# Fitting a minibinder to a viral tail protein

The site on this tail protein, from a viral metagenome, poses a mixed chemical problem. Its loops display alanine, leucine and isoleucine side chains beside acidic groups and exposed backbone. A binder has to cover the nonpolar surface while leaving the polar groups with partners, either its own or water.

Target sequence: MGATIEGLDGGKANVSDDRLHVVNETAFERAVREGNAYAWSWSYDAAALNTALAVKNDSTTKTLVIEKVVVSSDAAGEWQLHSCNVCTTGTGITGTNLNRSSNNVAPASAYENETGNTLASGKLFIEFAVEADKTVVFDNLGIRLGYGQSIGLDTIAASSTLTDGAIIGYFE

Starting minibinder, 77 residues: SPNPRGEKRTAEEKAEEAEAALRRMIARRKSGANPVSEQELRYAERVVKAFLALKDGELSAARKRRLQQLLQELLHQ

In silico complex, binder last:
Amino acid sequence: MGATIEGLDGGKANVSDDRLHVVNETAFERAVREGNAYAWSWSYDAAALNTALAVKNDSTTKTLVIEKVVVSSDAAGEWQLHSCNVCTTGTGITGTNLNRSSNNVAPASAYENETGNTLASGKLFIEFAVEADKTVVFDNLGIRLGYGQSIGLDTIAASSTLTDGAIIGYFE
Amino acid sequence: SPNPRGEKRTAEEKAEEAEAALRRMIARRKSGANPVSEQELRYAERVVKAFLALKDGELSAARKRRLQQLLQELLHQ
């Protein structure tokens, strides 16, 4: 004999074996499942004073939530994660949908080697050090970008020969 | 990626990119329409300092002098 608990949106939880069975899902996990989460990545020797990767929210109806940032470099150096209000130059790239079954395309503009906005006016989120041949990961960031707002990653290092990384986020 | 087949850029090539970025910052500062912030000036100083710290065999003295000259021009705007 079973029972069901029903949520306001019609979702249901079942009881079996004298236990309430629930499935917990973070907002990011739901966004991935629904085809609303994306990764933007780069793999090249990032130029100092340019933004290695910049991503702008082009959605007028959804917020872009930045979940994770990954950076690695073959040389020690400092990096900045910062807002940028110009995201129009460099090599345009398309975000990769994290759900392979989804045909959604990110409502975002993204560029490698963005040259129009080397710094945002006083809006540094994180400055951090990367050791040679190491990877730094920031997870669960929750940085929110409204329509037309952008985020970017810059390096101060002069001696790297390869840098790699990603910005991962979702639309809600 | 702008680096096909994983070829590595030299420090001289990277310095050329930094020079181009400094020239854009100088132009922004001269125009006044999109001013260069104090944070951007400190960032430019840190980047040039990183290039100056490279060994002479890796980045020539002439290139280092040019980067220094561009930084001074930027700061004096």

All structures and binding effects described here are computed, not measured.

Initially, the binder's first helix sets Ala21 and Leu22 against target Leu49, while its second places Tyr43 and Val47 across target Leu49 and Ile156. Around this patch, binder Arg9 and Lys14 form salt bridges with target Asp45, and binder Arg46 pairs with target Glu78 and Glu127. Each variant is built on the running best, beginning with this design.

## 1. Arg9Thr/Leu22Lys/Arg24Tyr/Glu40Met

Arg9Thr/Leu22Lys/Arg24Tyr/Glu40Met in the binder is expected to lower affinity sharply. The variant has no reliable placement on the target, so only the old contacts offer clues. It removes the arginines that bond to target Asp45 and Asn50, and puts a charge where binder Leu22 meets target Leu49. Any of these could matter, as could the change beside target Leu119 at binder position 40. The starting design stays.

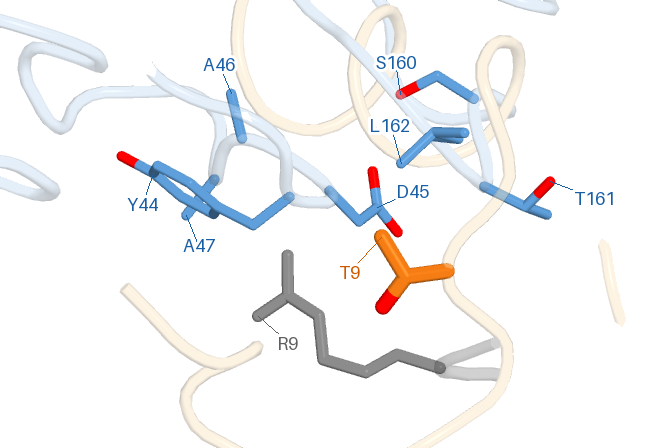
Arg9Thr, with the variant laid onto the earlier pose, near target Asp45, Ala47 and Thr161 (old side chain gray, new one orange, target residues blue). Only one of the repeated predictions is pictured each time, with dashes for its possible hydrogen bonds; the text counts only contacts that most of the models share.

## 2. Tyr43Arg

The Tyr43Arg variant should bind about as well as the running best. Arginine keeps the tyrosine's contacts with target Leu49, Leu119 and Asp154 but gives up Gln80 and Ile156. Its hydrogen bond goes to the backbone of target Leu49 instead of Thr155, and it adds a salt bridge with Asp154. Charge pairing may offset the lost ring packing. Tyr43 is retained.

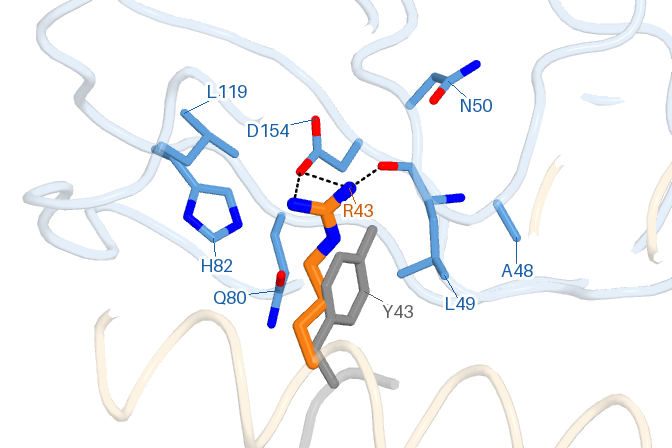
Tyr43Arg among target Leu49, Gln80, Leu119 and Asp154.

## 3. Glu40Ala

If Glu40Ala is introduced, binding is predicted to improve. The glutamate, on the second helix, lies against target Leu119, whereas alanine only grazes target Thr118. Holding a carboxylate against a nonpolar side chain restricts its access to water, so removing it plausibly lifts a penalty. This variant becomes the running best.

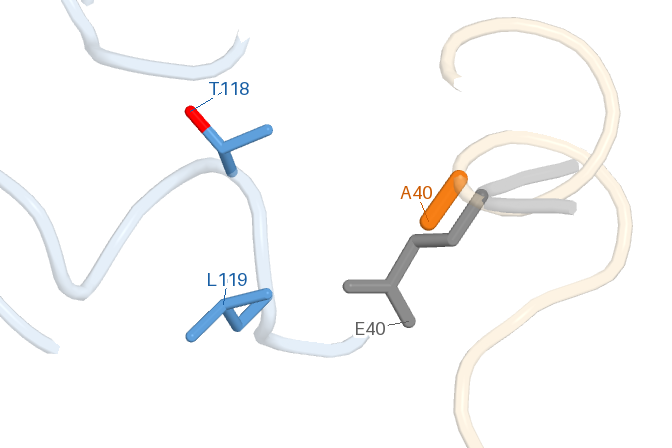
Glu40Ala beside target Thr118 and Leu119.

## 4. Arg24Lys/Arg28Leu/Ala44Ser/Arg46Glu

The Arg24Lys/Arg28Leu/Ala44Ser/Arg46Glu variant, set against the running best, is a weaker binder in the prediction and is dropped. Its pose is uncertain. In the running best, binder Arg24 hydrogen-bonds to target Asn50, Arg28 bonds to the backbone of target Leu119, and Ala44 brushes target Leu49. Arg46Glu is a natural suspect because it faces target Glu78 and Glu127 with a like charge, but the four effects cannot be separated.

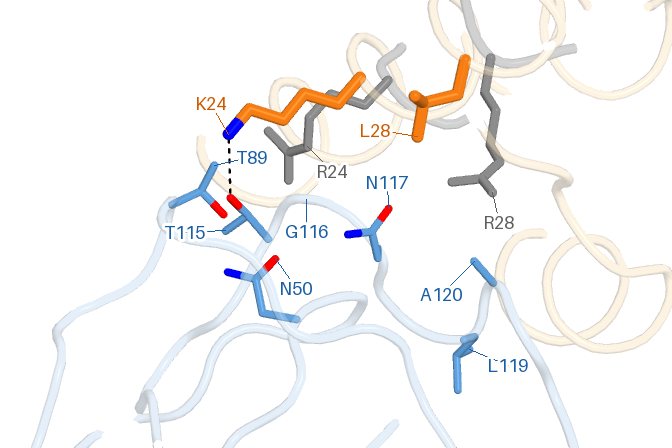
Arg24Lys and Arg28Leu near target Asn50, Thr115, Leu119 and Ala120.

## 5. Ala21Lys

Ala21Lys in the binder is expected to lower affinity. Lysine still touches target Leu49 and adds hydrogen bonds to Asn50 and the backbones of Leu49 and Thr115. However, binder Arg24 loses its hold on target Asn50 and Thr115, and binder Tyr43 loses a bond to the Leu49 backbone. The long side chain seems to gain its contacts at its neighbours' expense, and it is not kept.

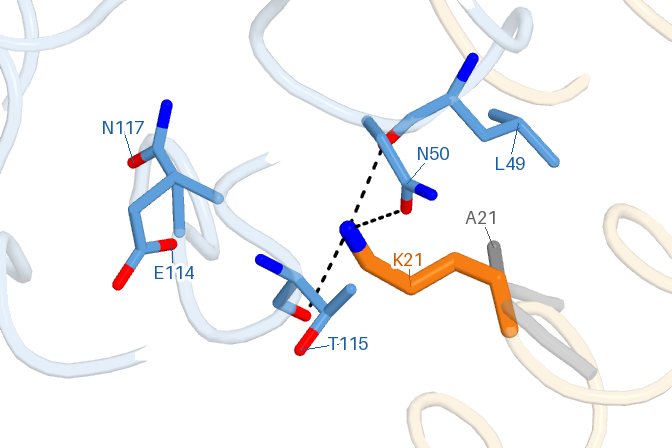
Ala21Lys with target Leu49, Asn50 and Thr115.

## 6. Arg5Trp

The Arg5Trp variant should bind roughly as tightly as the running best. Arg5, in the binder's opening loop, rests on target Ser43, while tryptophan finds no consistent partner. That contact apparently contributes little in this design, and the running best is unchanged.

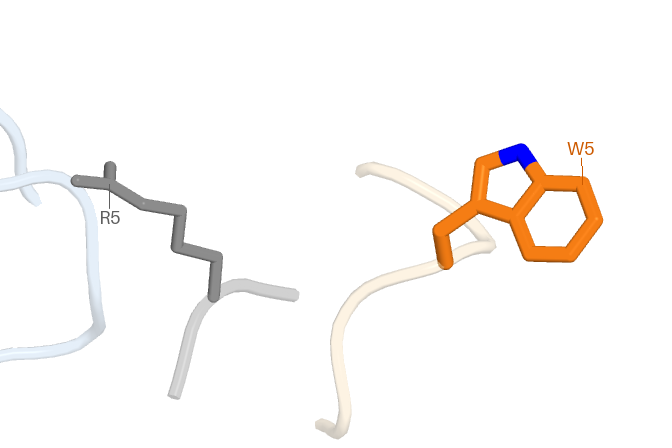
Arg5Trp, with the old binder laid onto the new pose and no target residue close enough to draw.

## 7. Glu7Arg/Arg24Glu/Arg46Lys/Phe51Met

With Glu7Arg/Arg24Glu/Arg46Lys/Phe51Met, the computed verdict is impaired binding. Binder Glu24 touches target Gly116 in place of Asn50 and Thr115, and Lys46 pairs with target Glu127 alone, where arginine's broader charged group also reaches Glu78. Binder Met51 keeps the contact with target Ala158, and position 7 stays peripheral. Elsewhere, binder Arg9 gains contacts while Lys14 loses a bond to target Ser160. The thinner polar network may explain the result, and the variant is set aside.

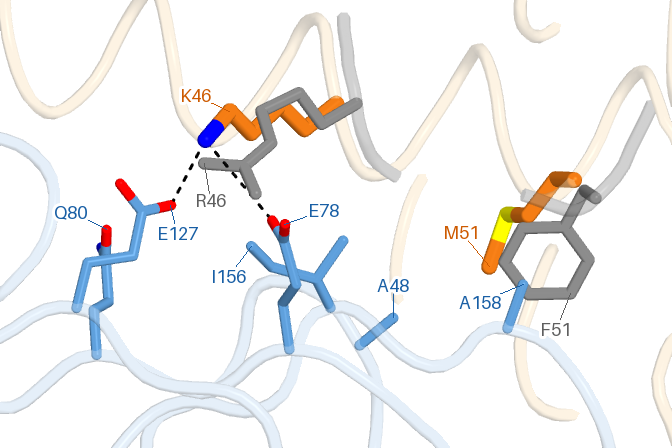
Arg46Lys and Phe51Met near target Glu78, Glu127, Ile156 and Ala158.

## 8. Ala21Glu/Ser37Asp/Gln39Thr/Ala44Leu

Compared with the running best, Ala21Glu/Ser37Asp/Gln39Thr/Ala44Leu is modelled as a weaker binder, and it is discarded. No dependable pose emerges. Two binder alanines next to target Leu49 grow larger, one gaining a charge, so crowding is plausible. The changes at binder Ser37, near target Ala120, and Gln39, which bonds to the backbone of target Leu124, could also contribute.

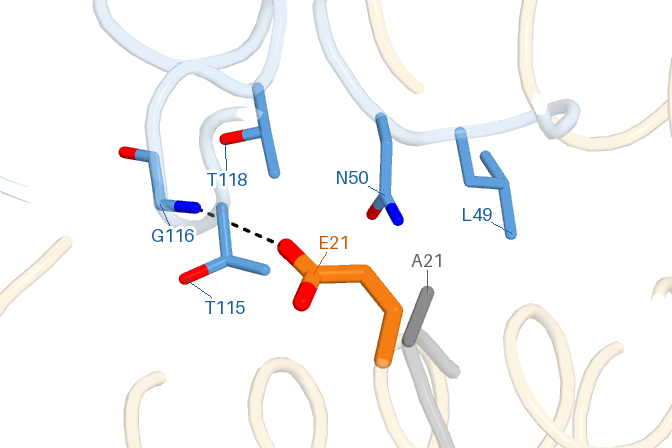
Ala21Glu near target Leu49, Asn50 and Thr115.

## 9. Ala40Leu

Ala40Leu in the binder is expected to reduce affinity. Alanine lightly touches target Thr118, but leucine makes no lasting target contact. Since alanine outperforms both glutamate and leucine, small size may matter here more than hydrophobicity. Ala40 stays.

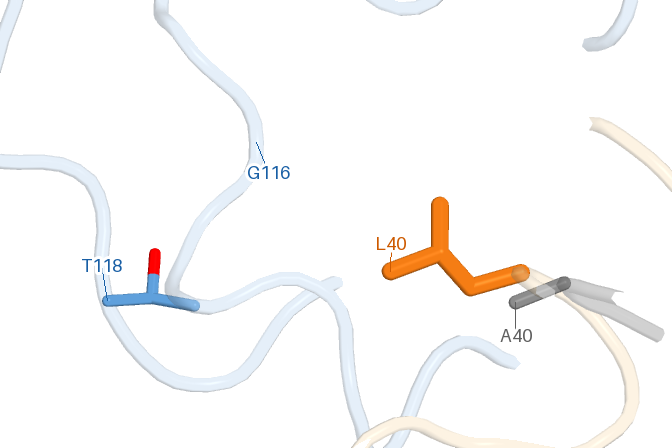
Ala40Leu near target Gly116 and Thr118.

## 10. Ala21Leu

The Ala21Leu variant should bind far less tightly than the running best, and is not carried forward. Alanine's methyl group already reaches target Leu49, and with leucine the binder cannot be placed with confidence. Together with the lysine result, this suggests too little room for a large side chain, charged or nonpolar.

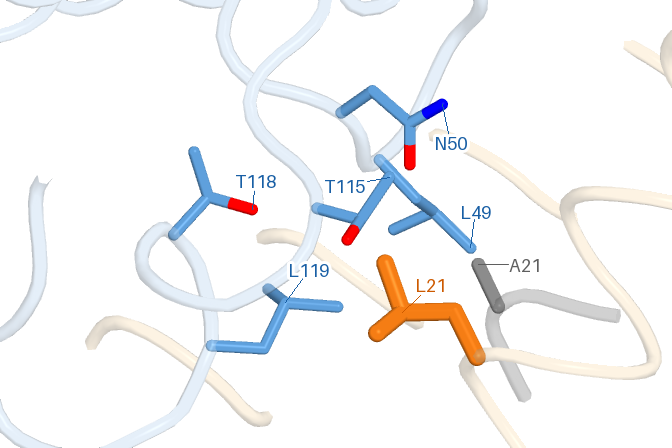
Ala21Leu beside target Leu49, Thr115 and Leu119.

## 11. Glu17Ile

If Glu17Ile is introduced, the prediction is improved binding. On the first helix, glutamate hardly reaches target Ala47, whereas isoleucine settles against it, a better chemical match for a methyl group. Nearby polar contacts also shift: binder Lys8 gains a salt bridge to target Asp74, Arg9 trades its salt bridge with target Asp45 for a backbone hydrogen bond, and Lys14 changes some partners. Ile17 joins Ala40 in the running best.

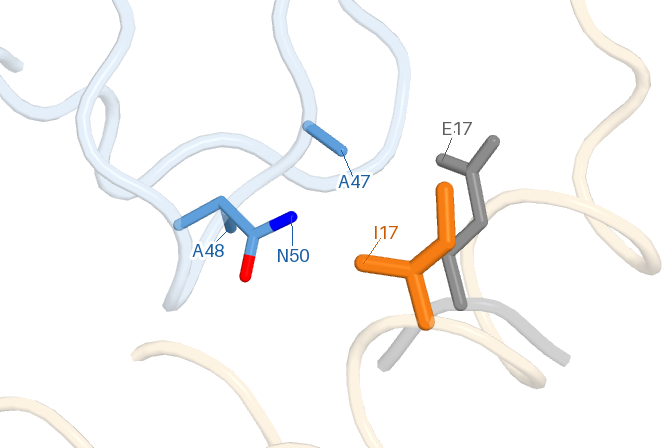
Glu17Ile with target Ala47, Ala48 and Asn50.

## 12. Ala18Val

The Ala18Val variant, set against the running best, is predicted to be a much weaker binder and is rejected. Both side chains only skim target Ala48 and Leu49, and binder Tyr43 loses contact with target Gln80. The branched valine may shift how the helices sit, but the contacts do not explain so large a drop.

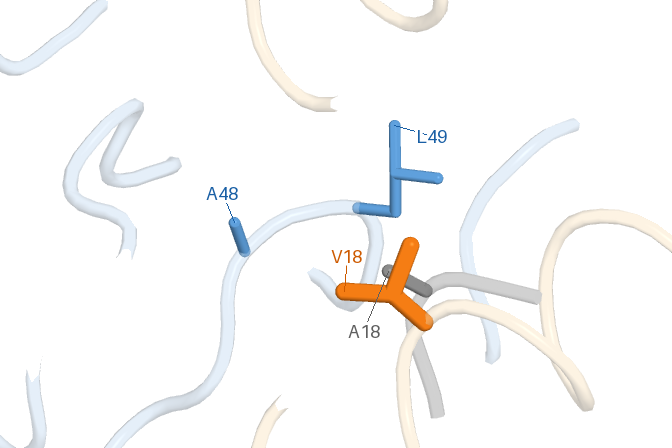
Ala18Val beside target Ala48 and Leu49.

## 13. Arg9Leu/Ala21Gly/Gln39Asp/Phe51His

Arg9Leu/Ala21Gly/Gln39Asp/Phe51His in the binder is expected to raise affinity. Leu9 keeps the hydrogen bond from its own backbone to target Asp45, which needs no arginine. Gly21 touches target Leu49 more lightly than alanine does, Asp39 bonds to the backbone of target Leu124, and His51 stays on target Ala158. Binder Asn3 and Arg24 also gain bonds to the target backbone. Extra room at position 21 fits the earlier results, although no single mutation can take the credit. All four are carried forward.

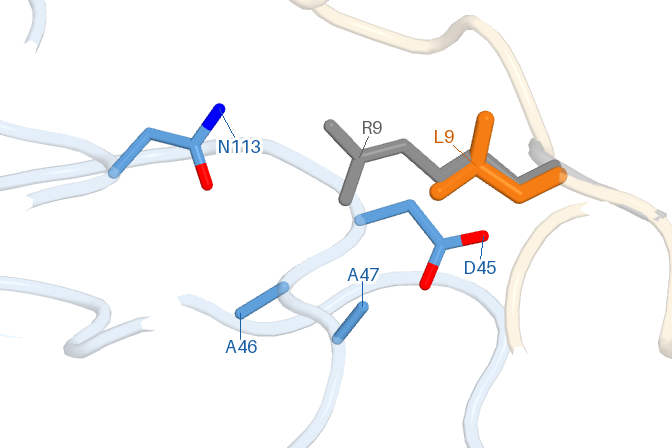
Arg9Leu near target Asp45, Ala46, Ala47 and Asn113.

## 14. Lys8Gly/Ala18Val

The Lys8Gly/Ala18Val variant should bind more tightly than the running best, and replaces it. Gly8 gives up most of the lysine's contact with target Thr161 and Leu162, while Val18 now sits firmly on target Ala48 and Leu49. Binder Arg5 gains a hydrogen bond to target Ser43 and a salt bridge to Asp164, although binder Leu9 and Leu22 lose packing contacts.

Ala18Val alone is strongly unfavorable in variant 12, so its effect appears to depend on context. Gly21, about one helical turn away, may make room for it, or Gly8 may let the loop adjust. Neither idea is tested separately.

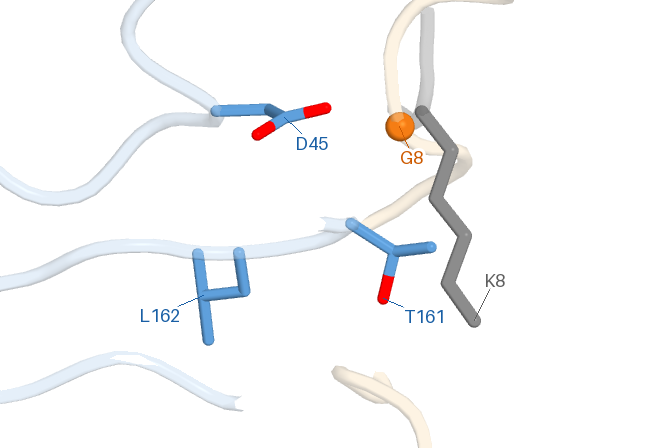
Lys8Gly near target Asp45, Thr161 and Leu162.

## 15. Val18Asp/Ala50Ile

If Val18Asp/Ala50Ile is introduced, binding is predicted to suffer severely, so the running best stands. With no trustworthy pose, the cause is uncertain. Aspartate puts a charge where valine covers nonpolar target Ala48 and Leu49, and isoleucine adds bulk where binder Ala50 just reaches target Ile156 and Ala158. Either could disrupt the fit.

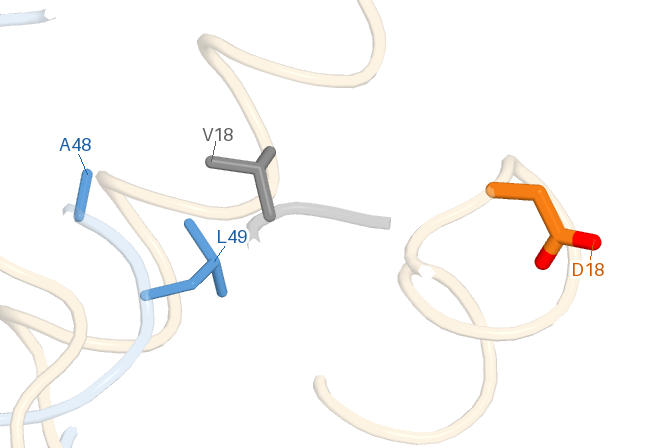
Val18Asp, with the variant laid onto the earlier pose, beside target Ala48 and Leu49.

## What this target wants from a binder

The overall best is variant 14, which carries Lys8Gly/Arg9Leu/Glu17Ile/Ala18Val/Ala21Gly/Gln39Asp/Glu40Ala/Phe51His. It is predicted to bind far better than the start, with a confidently modelled interface.

Final sequence: SPNPRGEGLTAEEKAEIVEAGLRRMIARRKSGANPVSEDALRYAERVVKAHLALKDGELSAARKRRLQQLLQELLHQ

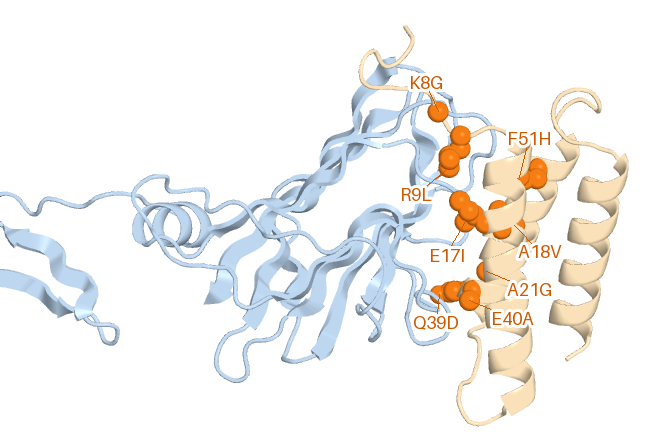
The final complex, with the target pale blue, the binder pale orange and side chains that differ from the start as orange spheres.

The predictions favor nonpolar cover for target Ala47, Ala48, Leu49 and Ile156, supplied by binder Ile17, Tyr43, Val47 and, in a suitable background, Val18. Arginine serves about equally well at position 43. Beside these, they favor small residues: glycine or alanine at binder position 21, and alanine at 40.

Around that centre, the favored design meets target acids with positive charges: Lys14 for Asp45, Arg46 for Glu78 and Glu127, and Arg5 for Asp164, though Arg5 is replaceable in an earlier background. Binder Arg24, Ser37 and Asp39 supply hydrogen bonds to the target's loops.

The predictions argue most directly against bulk at binder positions 21 and 40, including new bonds that displace a neighbour's. Acidic residues at 18, 24 and 46 also look best avoided, although that evidence comes only from combined mutations.